The target is a nonstructural protein from an unclassified member of the Microviridae: MKLRLYAVLDKAVQAFNPPLCFRSEGEALRSFAAAVSDDRSMIGKYKTDYAFCFLGFYDDNTGQVESLPAVVSAEASTVLAQLNGYDSPDPFPGG

We start from this 87-residue minibinder: EAALEEISRRKASKLSPAEAIVFFERQMEAIRIYLAFNEEEAREVLADDSISEENKRLYLDEVEEAFKLRDRSYRFYREEYERAKRQ

Predicted starting complex, target first:
Amino acid sequence: MKLRLYAVLDKAVQAFNPPLCFRSEGEALRSFAAAVSDDRSMIGKYKTDYAFCFLGFYDDNTGQVESLPAVVSAEASTVLAQLNGYDSPDPFPGG
Amino acid sequence: EAALEEISRRKASKLSPAEAIVFFERQMEAIRIYLAFNEEEAREVLADDSISEENKRLYLDEVEEAFKLRDRSYRFYREEYERAKRQ
Repeated sequence: MKLRLYAVLDKAVQAFNPPLCFRSEGEALRSFAAAVSDDRSMIGKYKTDYAFCFLGFYDDNTGQVESLPAVVSAEASTVLAQLNGYDSPDPFPGG
Repeated sequence: EAALEEISRRKASKLSPAEAIVFFERQMEAIRIYLAFNEEEAREVLADDSISEENKRLYLDEVEEAFKLRDRSYRFYREEYERAKRQ
């Protein structure tokens, strides 16, 4: 299966955290939103400093990585509105 | 917020015009690939008869908003690509 690779960009130091794999865009965004919702986390405290970026694909059958230039998928400052502000019919409660 | 785009432009300013063309072309390609994969996922959701028509419609609205946000990034890189080609 071709999984999606994402990493959080720390804009203050212009560096990415270790990447994570997800099965879908929605799964990835929900995971990032959970970190943003935690006001004890650095991401939750300093939302303007963090973006969530798509990096490419990981094939779990072959172990091959297909890297791409990073594409911003969401900003920490707006991801909660992005998922809920459109009156999304089924935001997963609590995550 | 254009932080990643500005980082990319700064990196490209240190490249030759030929290298900058390739650099920005790769940025645009990455956005196209990301959106294409999202579109395929949306088609799978819309084809799933277990999902209500109301939920399918709300999903499509979300996909359209995501496309608008990525369209701005794509146009930024396209403008930089065209600028590099004129040099």

The site centers on the target's strands, where hydrophobic Phe54, Phe57, Val71 and Val72 lie near charged Arg4 and Glu25. From its first helix, the binder sets Leu4 against target residues 70 to 72. Its second helix runs from the target's Pro69 loop toward Arg4, and its third reaches target Ser73. All structures and binding effects here are predicted by a model, with none measured at the bench.

Our first design combines A30L and E65F, and is computed to be strongly unfavorable. Binder Ala30, in helix 2, rests on target Pro69, while Glu65 in helix 3 has no steady partner. The variant cannot be placed reliably, perhaps because leucine crowds the proline.

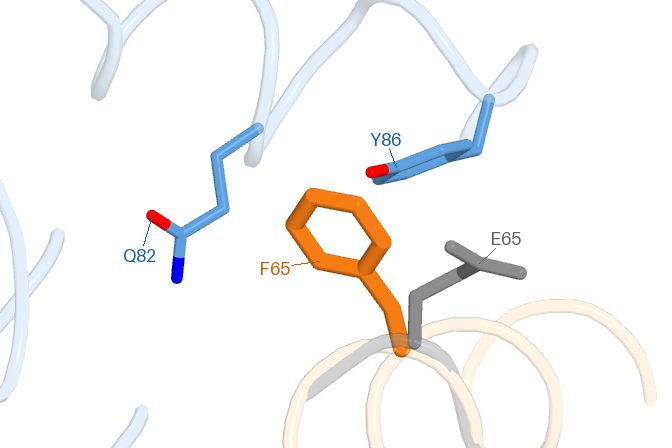
E65F is overlaid on the earlier pose near target Gln82 and Tyr86, with the old side chain gray, the new one orange and target residues blue. Dashes in these pictures mark polar contacts in a single prediction; only those that persist from model to model count as bonds in the text.

A30E with I33S is also computed to be highly unfavorable, and the start remains the current lead. Binder Ile33 normally covers target Phe57 and Leu68. Serine offers them little surface, and glutamate brings a charge toward Pro69, so either could explain why no clear binding mode emerges.

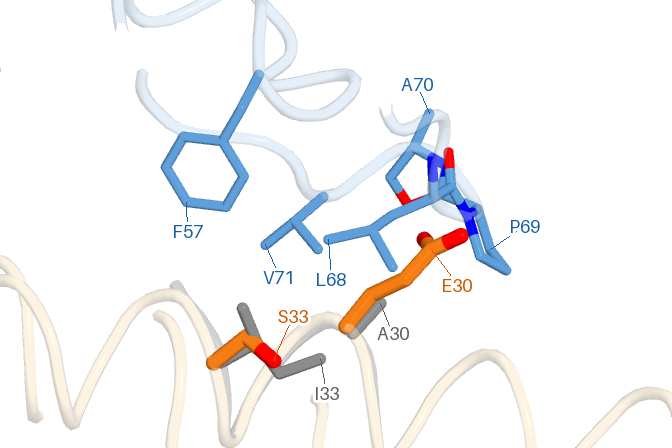
A30E and I33S are overlaid on the earlier pose beside target Phe57, Leu68 and Pro69.

In helix 3, E62A and A66P together are computed to be favorable. Binder Glu62 only grazes target Gln82 and Leu83, whereas alanine settles against Leu83 and Tyr86. Pro66 meets target Gln82, where Ala66 has no steady contact. These gains may outweigh binder Arg70 losing its hold on target Ser73. Both mutations enter the current lead.

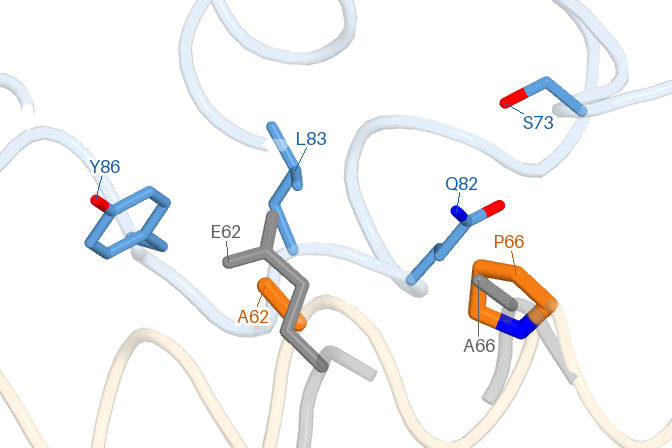
E62A and A66P appear near target Gln82, Leu83 and Tyr86, with the old binder overlaid on the new pose.

Adding L4I, Q27K and I33L is computed to be unfavorable. Binder Lys27 keeps glutamine's contact with target Pro69, but Ile4 loses target Val71 and Leu33 loses target Phe57. Leucine and isoleucine differ only in branching, which suggests that shape matters here as well as hydrophobicity.

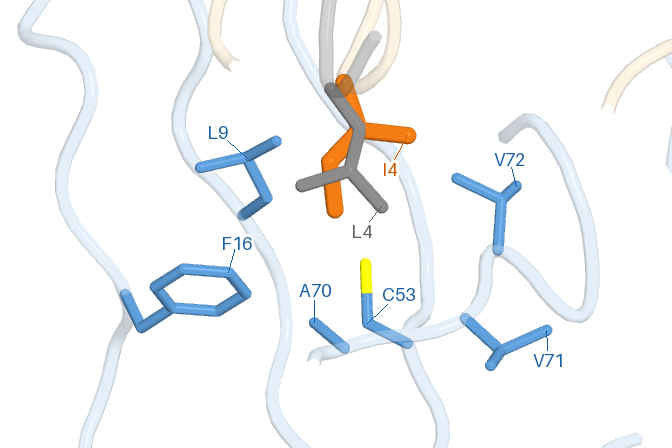
L4I is shown with target Ala70, Val71 and Val72.

Next come I33R and the reversion A62E, a pair computed to be unfavorable. Binder Arg33 trades hydrophobic packing for a salt bridge to target Glu66, and approaches the like charge of target Lys2. Binder Glu62 pairs with target Arg30 but gives up Tyr86. The new salt bridges apparently do not repay those costs.

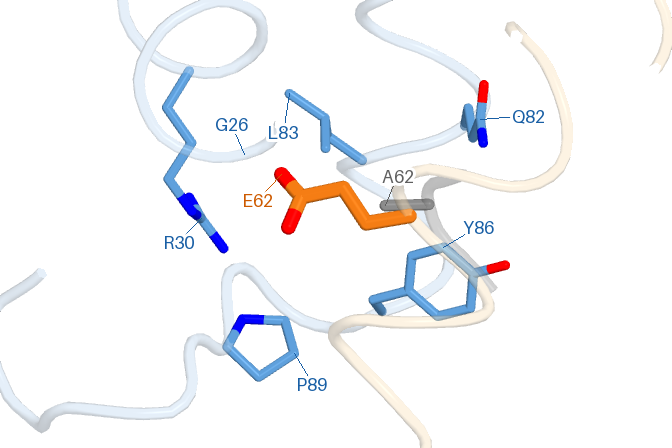
A62E is shown with target Arg30, Leu83 and Tyr86.

For L4I with Y34H, the computed effect is very unfavorable. Binder Tyr34, in helix 2, lies against target Phe54 and Val71 and hydrogen-bonds to Glu25 and Ser73. The shorter histidine may not span these partners, though the variant's placement is uncertain and Ile4 could contribute.

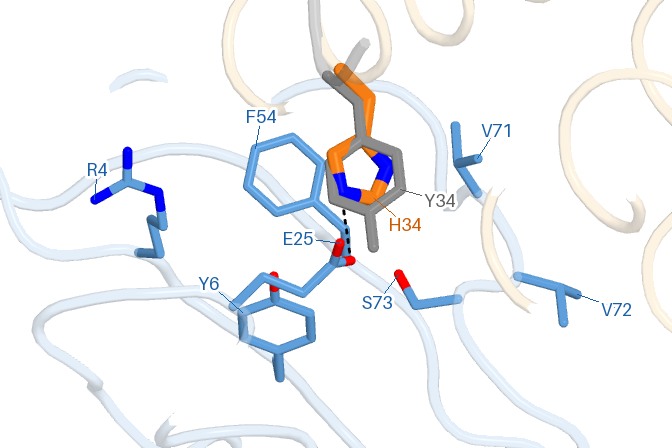
Y34H sits among target Glu25, Phe54, Val71 and Ser73.

Y34G plus F37Q is computed to be strongly unfavorable too. Binder Phe37 ordinarily touches target Lys2 and Phe57, so two aromatic rings leave the interface, and glycine may also loosen the helix. No dependable complex results.

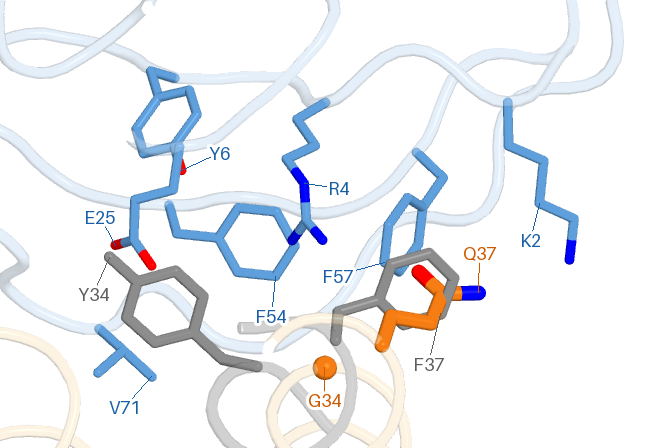
Y34G and F37Q appear with target Lys2, Glu25, Phe54 and Phe57.

A design carrying A30F and N38E is computed to be markedly unfavorable. With no trustworthy structure, we can only infer why. Phenylalanine may be too large beside target Pro69, and replacing binder Asn38, which hydrogen-bonds to target Arg4, puts an acid next to target Glu25.

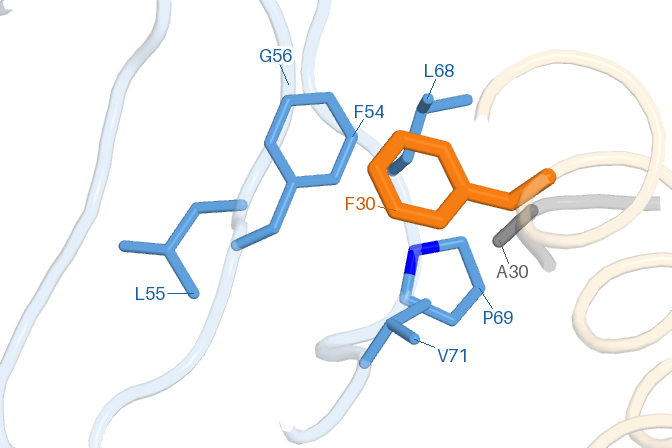
A30F is overlaid on the earlier pose near target Leu68, Pro69 and Val71.

A30L, N55Q and R70Y are computed to be highly unfavorable as a set. In the current lead, binder Asn55 hydrogen-bonds to target Ser88, and binder Arg70 pairs with target Glu25. Tyrosine cannot keep that salt bridge, and position 30 grows again, but the prediction is too uncertain to show new contacts.

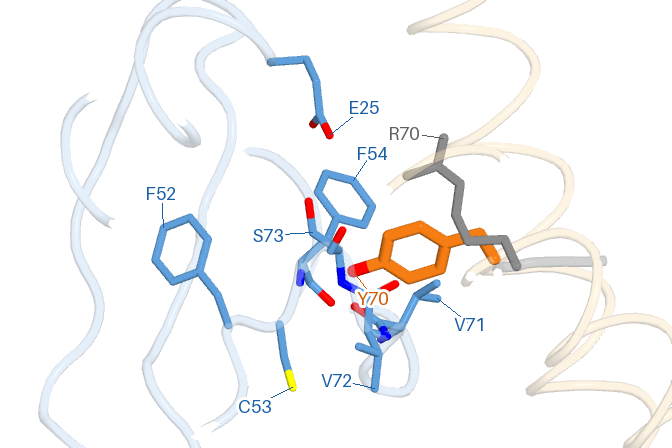
R70Y is overlaid on the earlier pose near target Glu25, Val71 and Ser73.

With Y34W, I51F and A62E, the design is computed to be very unfavorable. It finds no definite seat on the target. Tryptophan lacks tyrosine's hydroxyl, a plausible cause, but the binder's loop contact from Ile51 to target Pro91 and its Ala62 packing are also at stake.

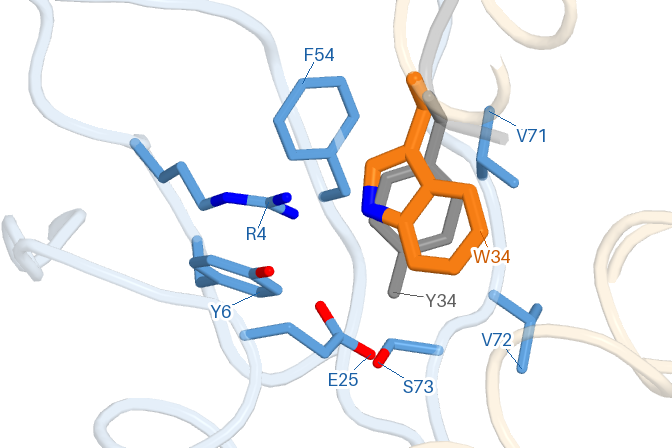
Y34W is overlaid on the earlier pose among target Glu25, Phe54 and Ser73.

F37M with N38E is computed to be unfavorable. Binder Met37 keeps target Phe57 and exchanges Lys2 for Arg4 and Phe54. Binder Glu38, however, loses asparagine's hydrogen bond to Arg4, and both it and binder Glu41 sit close to target Glu25. Repulsion among these acids is a reasonable reading.

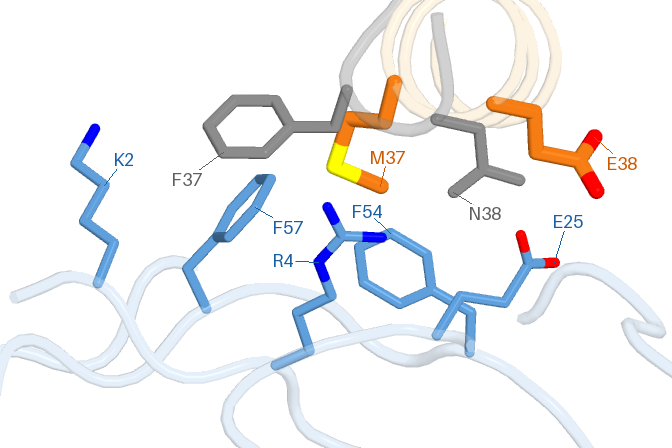
F37M and N38E are shown with target Arg4, Glu25, Phe54 and Phe57.

Pairing Y34W with V45F is computed to be strongly unfavorable. Binder Val45 normally touches target Phe92, and with both side chains enlarged, the complex is unresolved. An aromatic ring at position 34 may not be enough without tyrosine's size and hydrogen bonds.

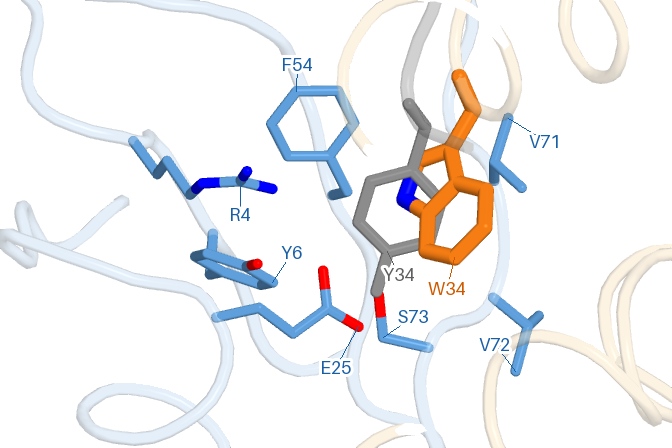
Y34W appears with target Tyr6, Glu25, Val71 and Ser73.

I33W and E41D give another design computed to be highly unfavorable. Binder Glu41 forms a salt bridge with target Arg4, touches Ser24 and hydrogen-bonds to the Glu25 backbone. Aspartate is shorter, and tryptophan may overfill the space by target Phe57 and Leu68, but no reliable structure decides between them.

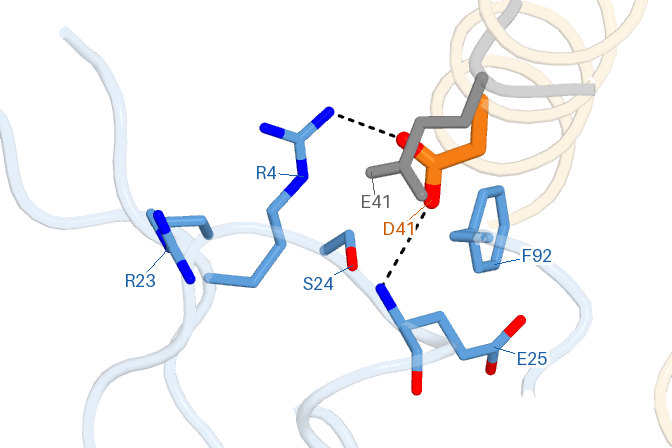
E41D is shown with target Arg4, Ser24 and Glu25.

When E41D comes with Y59Q instead, it is computed to be unfavorable, though less severely. Binder Asp41 retains glutamate's contacts, which casts suspicion on tryptophan in the previous design. Binder Gln59 loses tyrosine's packing against target Pro91, and other helix 3 contacts with target Tyr86, Gln82 and Glu25 disappear.

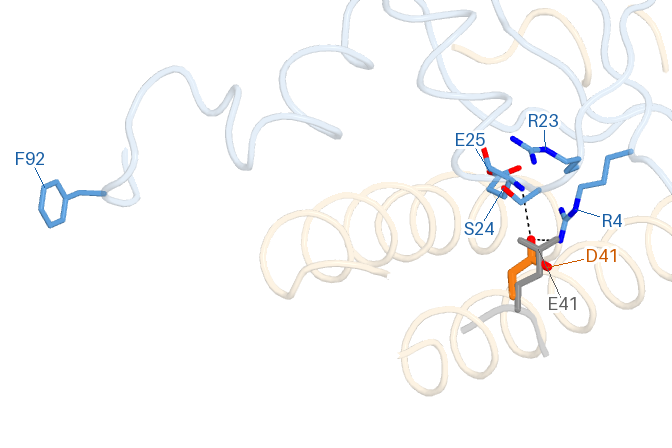
E41D appears beside target Arg4, Ser24, Glu25 and Phe92.

The combination of A30I, E41F and E65Y is computed to be very unfavorable. Binder Glu65 only brushes target Gln82, so the likelier causes are bulk against target Pro69 and the loss of the charge that pairs with target Arg4. The new contacts cannot be read with confidence.

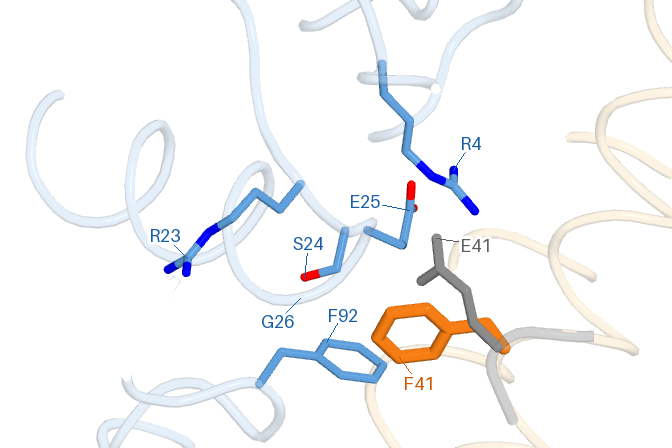
E41F is overlaid on the earlier pose near target Arg4, Ser24 and Glu25.

L4D with Q27E is computed to be strongly unfavorable. Binder Leu4 lies on target Ala70, Val71 and Val72, and binder Gln27 on Pro69. Burying acids against such nonpolar surfaces is costly, which may be why the design has no settled position.

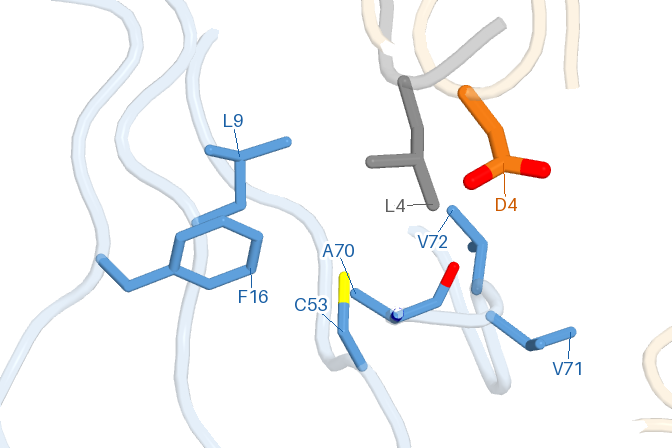
L4D is shown with target Leu9, Ala70, Val71 and Val72.

Now take F37A, D61R and L69N, which together are computed to be favorable. Binder Ala37 gives up target Lys2 but still touches Phe57, and makes a backbone hydrogen bond with Arg4. Binder Glu41 and Glu44 gain packing against target Phe92, while helix 3 loses the Ala62 contact with target Tyr86 and the Arg70 salt bridge. Neither Arg61 nor Asn69 has a steady target partner. The smaller residue at 37 may let helix 2 sit closer, but its effect is not isolated. All three join the current lead.

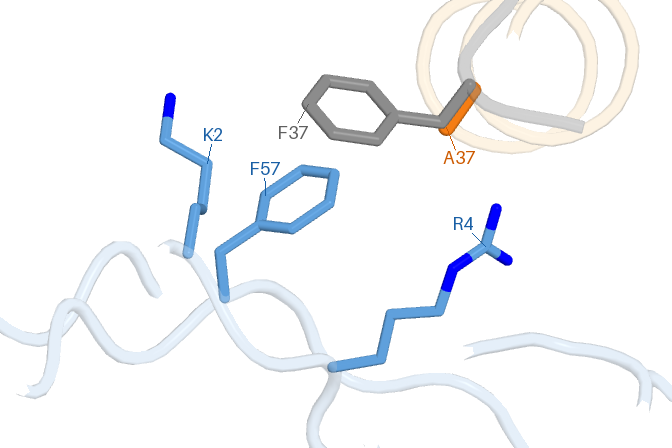
F37A is shown with target Lys2, Arg4 and Phe57.

On that background, R10K, A30R and E44L are computed to be highly unfavorable. They put at risk binder Arg10's hydrogen bond to target Gln14 and binder Glu44's contact with Phe92, while bringing a long side chain toward target Pro69. As with every earlier replacement of Ala30, no credible binding mode remains.

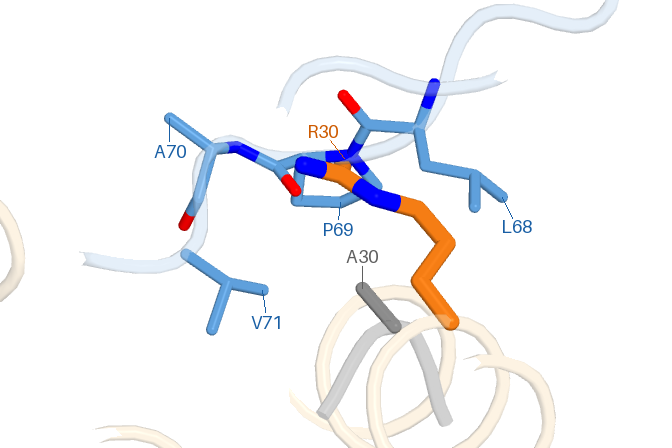
A30R is overlaid on the earlier pose near target Leu68, Pro69 and Val71.

I31A together with R70N is computed to be favorable, and both are kept. Binder Ala31 largely withdraws from target Val71, and Asn70 only skims Val71 and Val72, without arginine's hydrogen bond to the Val72 backbone. Binder Glu41 and Glu44 let go of target Phe92, but binder Glu65 now touches target Ala74 and hydrogen-bonds to Thr78 and the Glu75 backbone. Trimming the two side chains may give helix 3 room to settle.

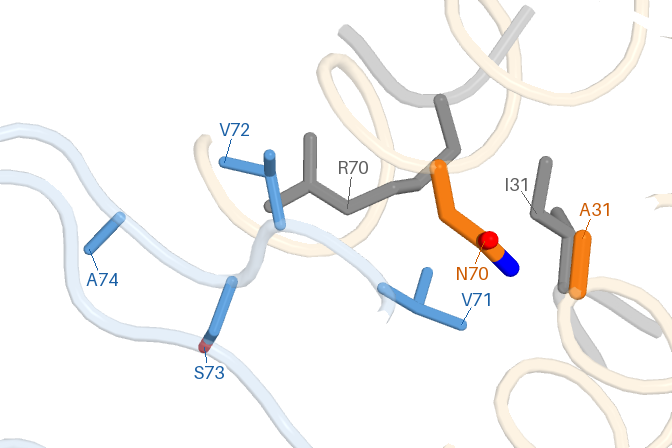
R70N and I31A appear with target Val71, Val72, Ser73 and Ala74.

This is the best design overall, computed to be far more favorable than the start. It carries I31A, F37A, D61R, E62A, A66P, L69N and R70N: EAALEEISRRKASKLSPAEAIVFFERQMEAARIYLAANEEEAREVLADDSISEENKRLYLRAVEEPFKNNDRSYRFYREEYERAKRQ

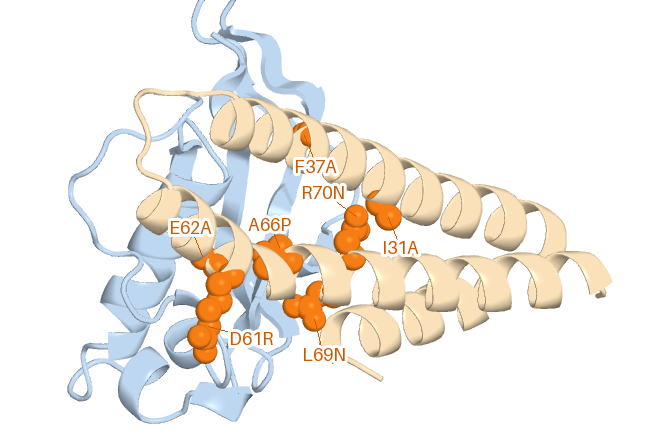
The whole final complex has the target in pale blue and the binder in pale orange, with side chains that differ from the start as orange spheres.

So what does this target want? The predictions favor a binder whose second helix presents Tyr34 to target Phe54, Val71, Glu25 and Ser73, with a small Ala30 against Pro69 and a branched Ile33 over Phe57 and Leu68. They favor neutral Asn38 and acidic Glu41 as partners for target Arg4, and hydrophobic Leu4 on target residues 70 to 72.

Elsewhere, the preferred combinations use smaller side chains at binder positions 31, 37, 62 and 70. In the final model, helix 3 sets Ala62 on target Leu83 and Tyr86, Glu65 by Thr78, Pro66 against Glu25, Leu29 and Ser73, and Asn69 on Val72 and the Ser73 backbone.

Because the mutations always come in groups, each preference is an inference. The predictions argue most consistently against enlarging binder Ala30 or replacing Tyr34 and Ile33, and they also discourage acids at binder positions 4, 38 and 62.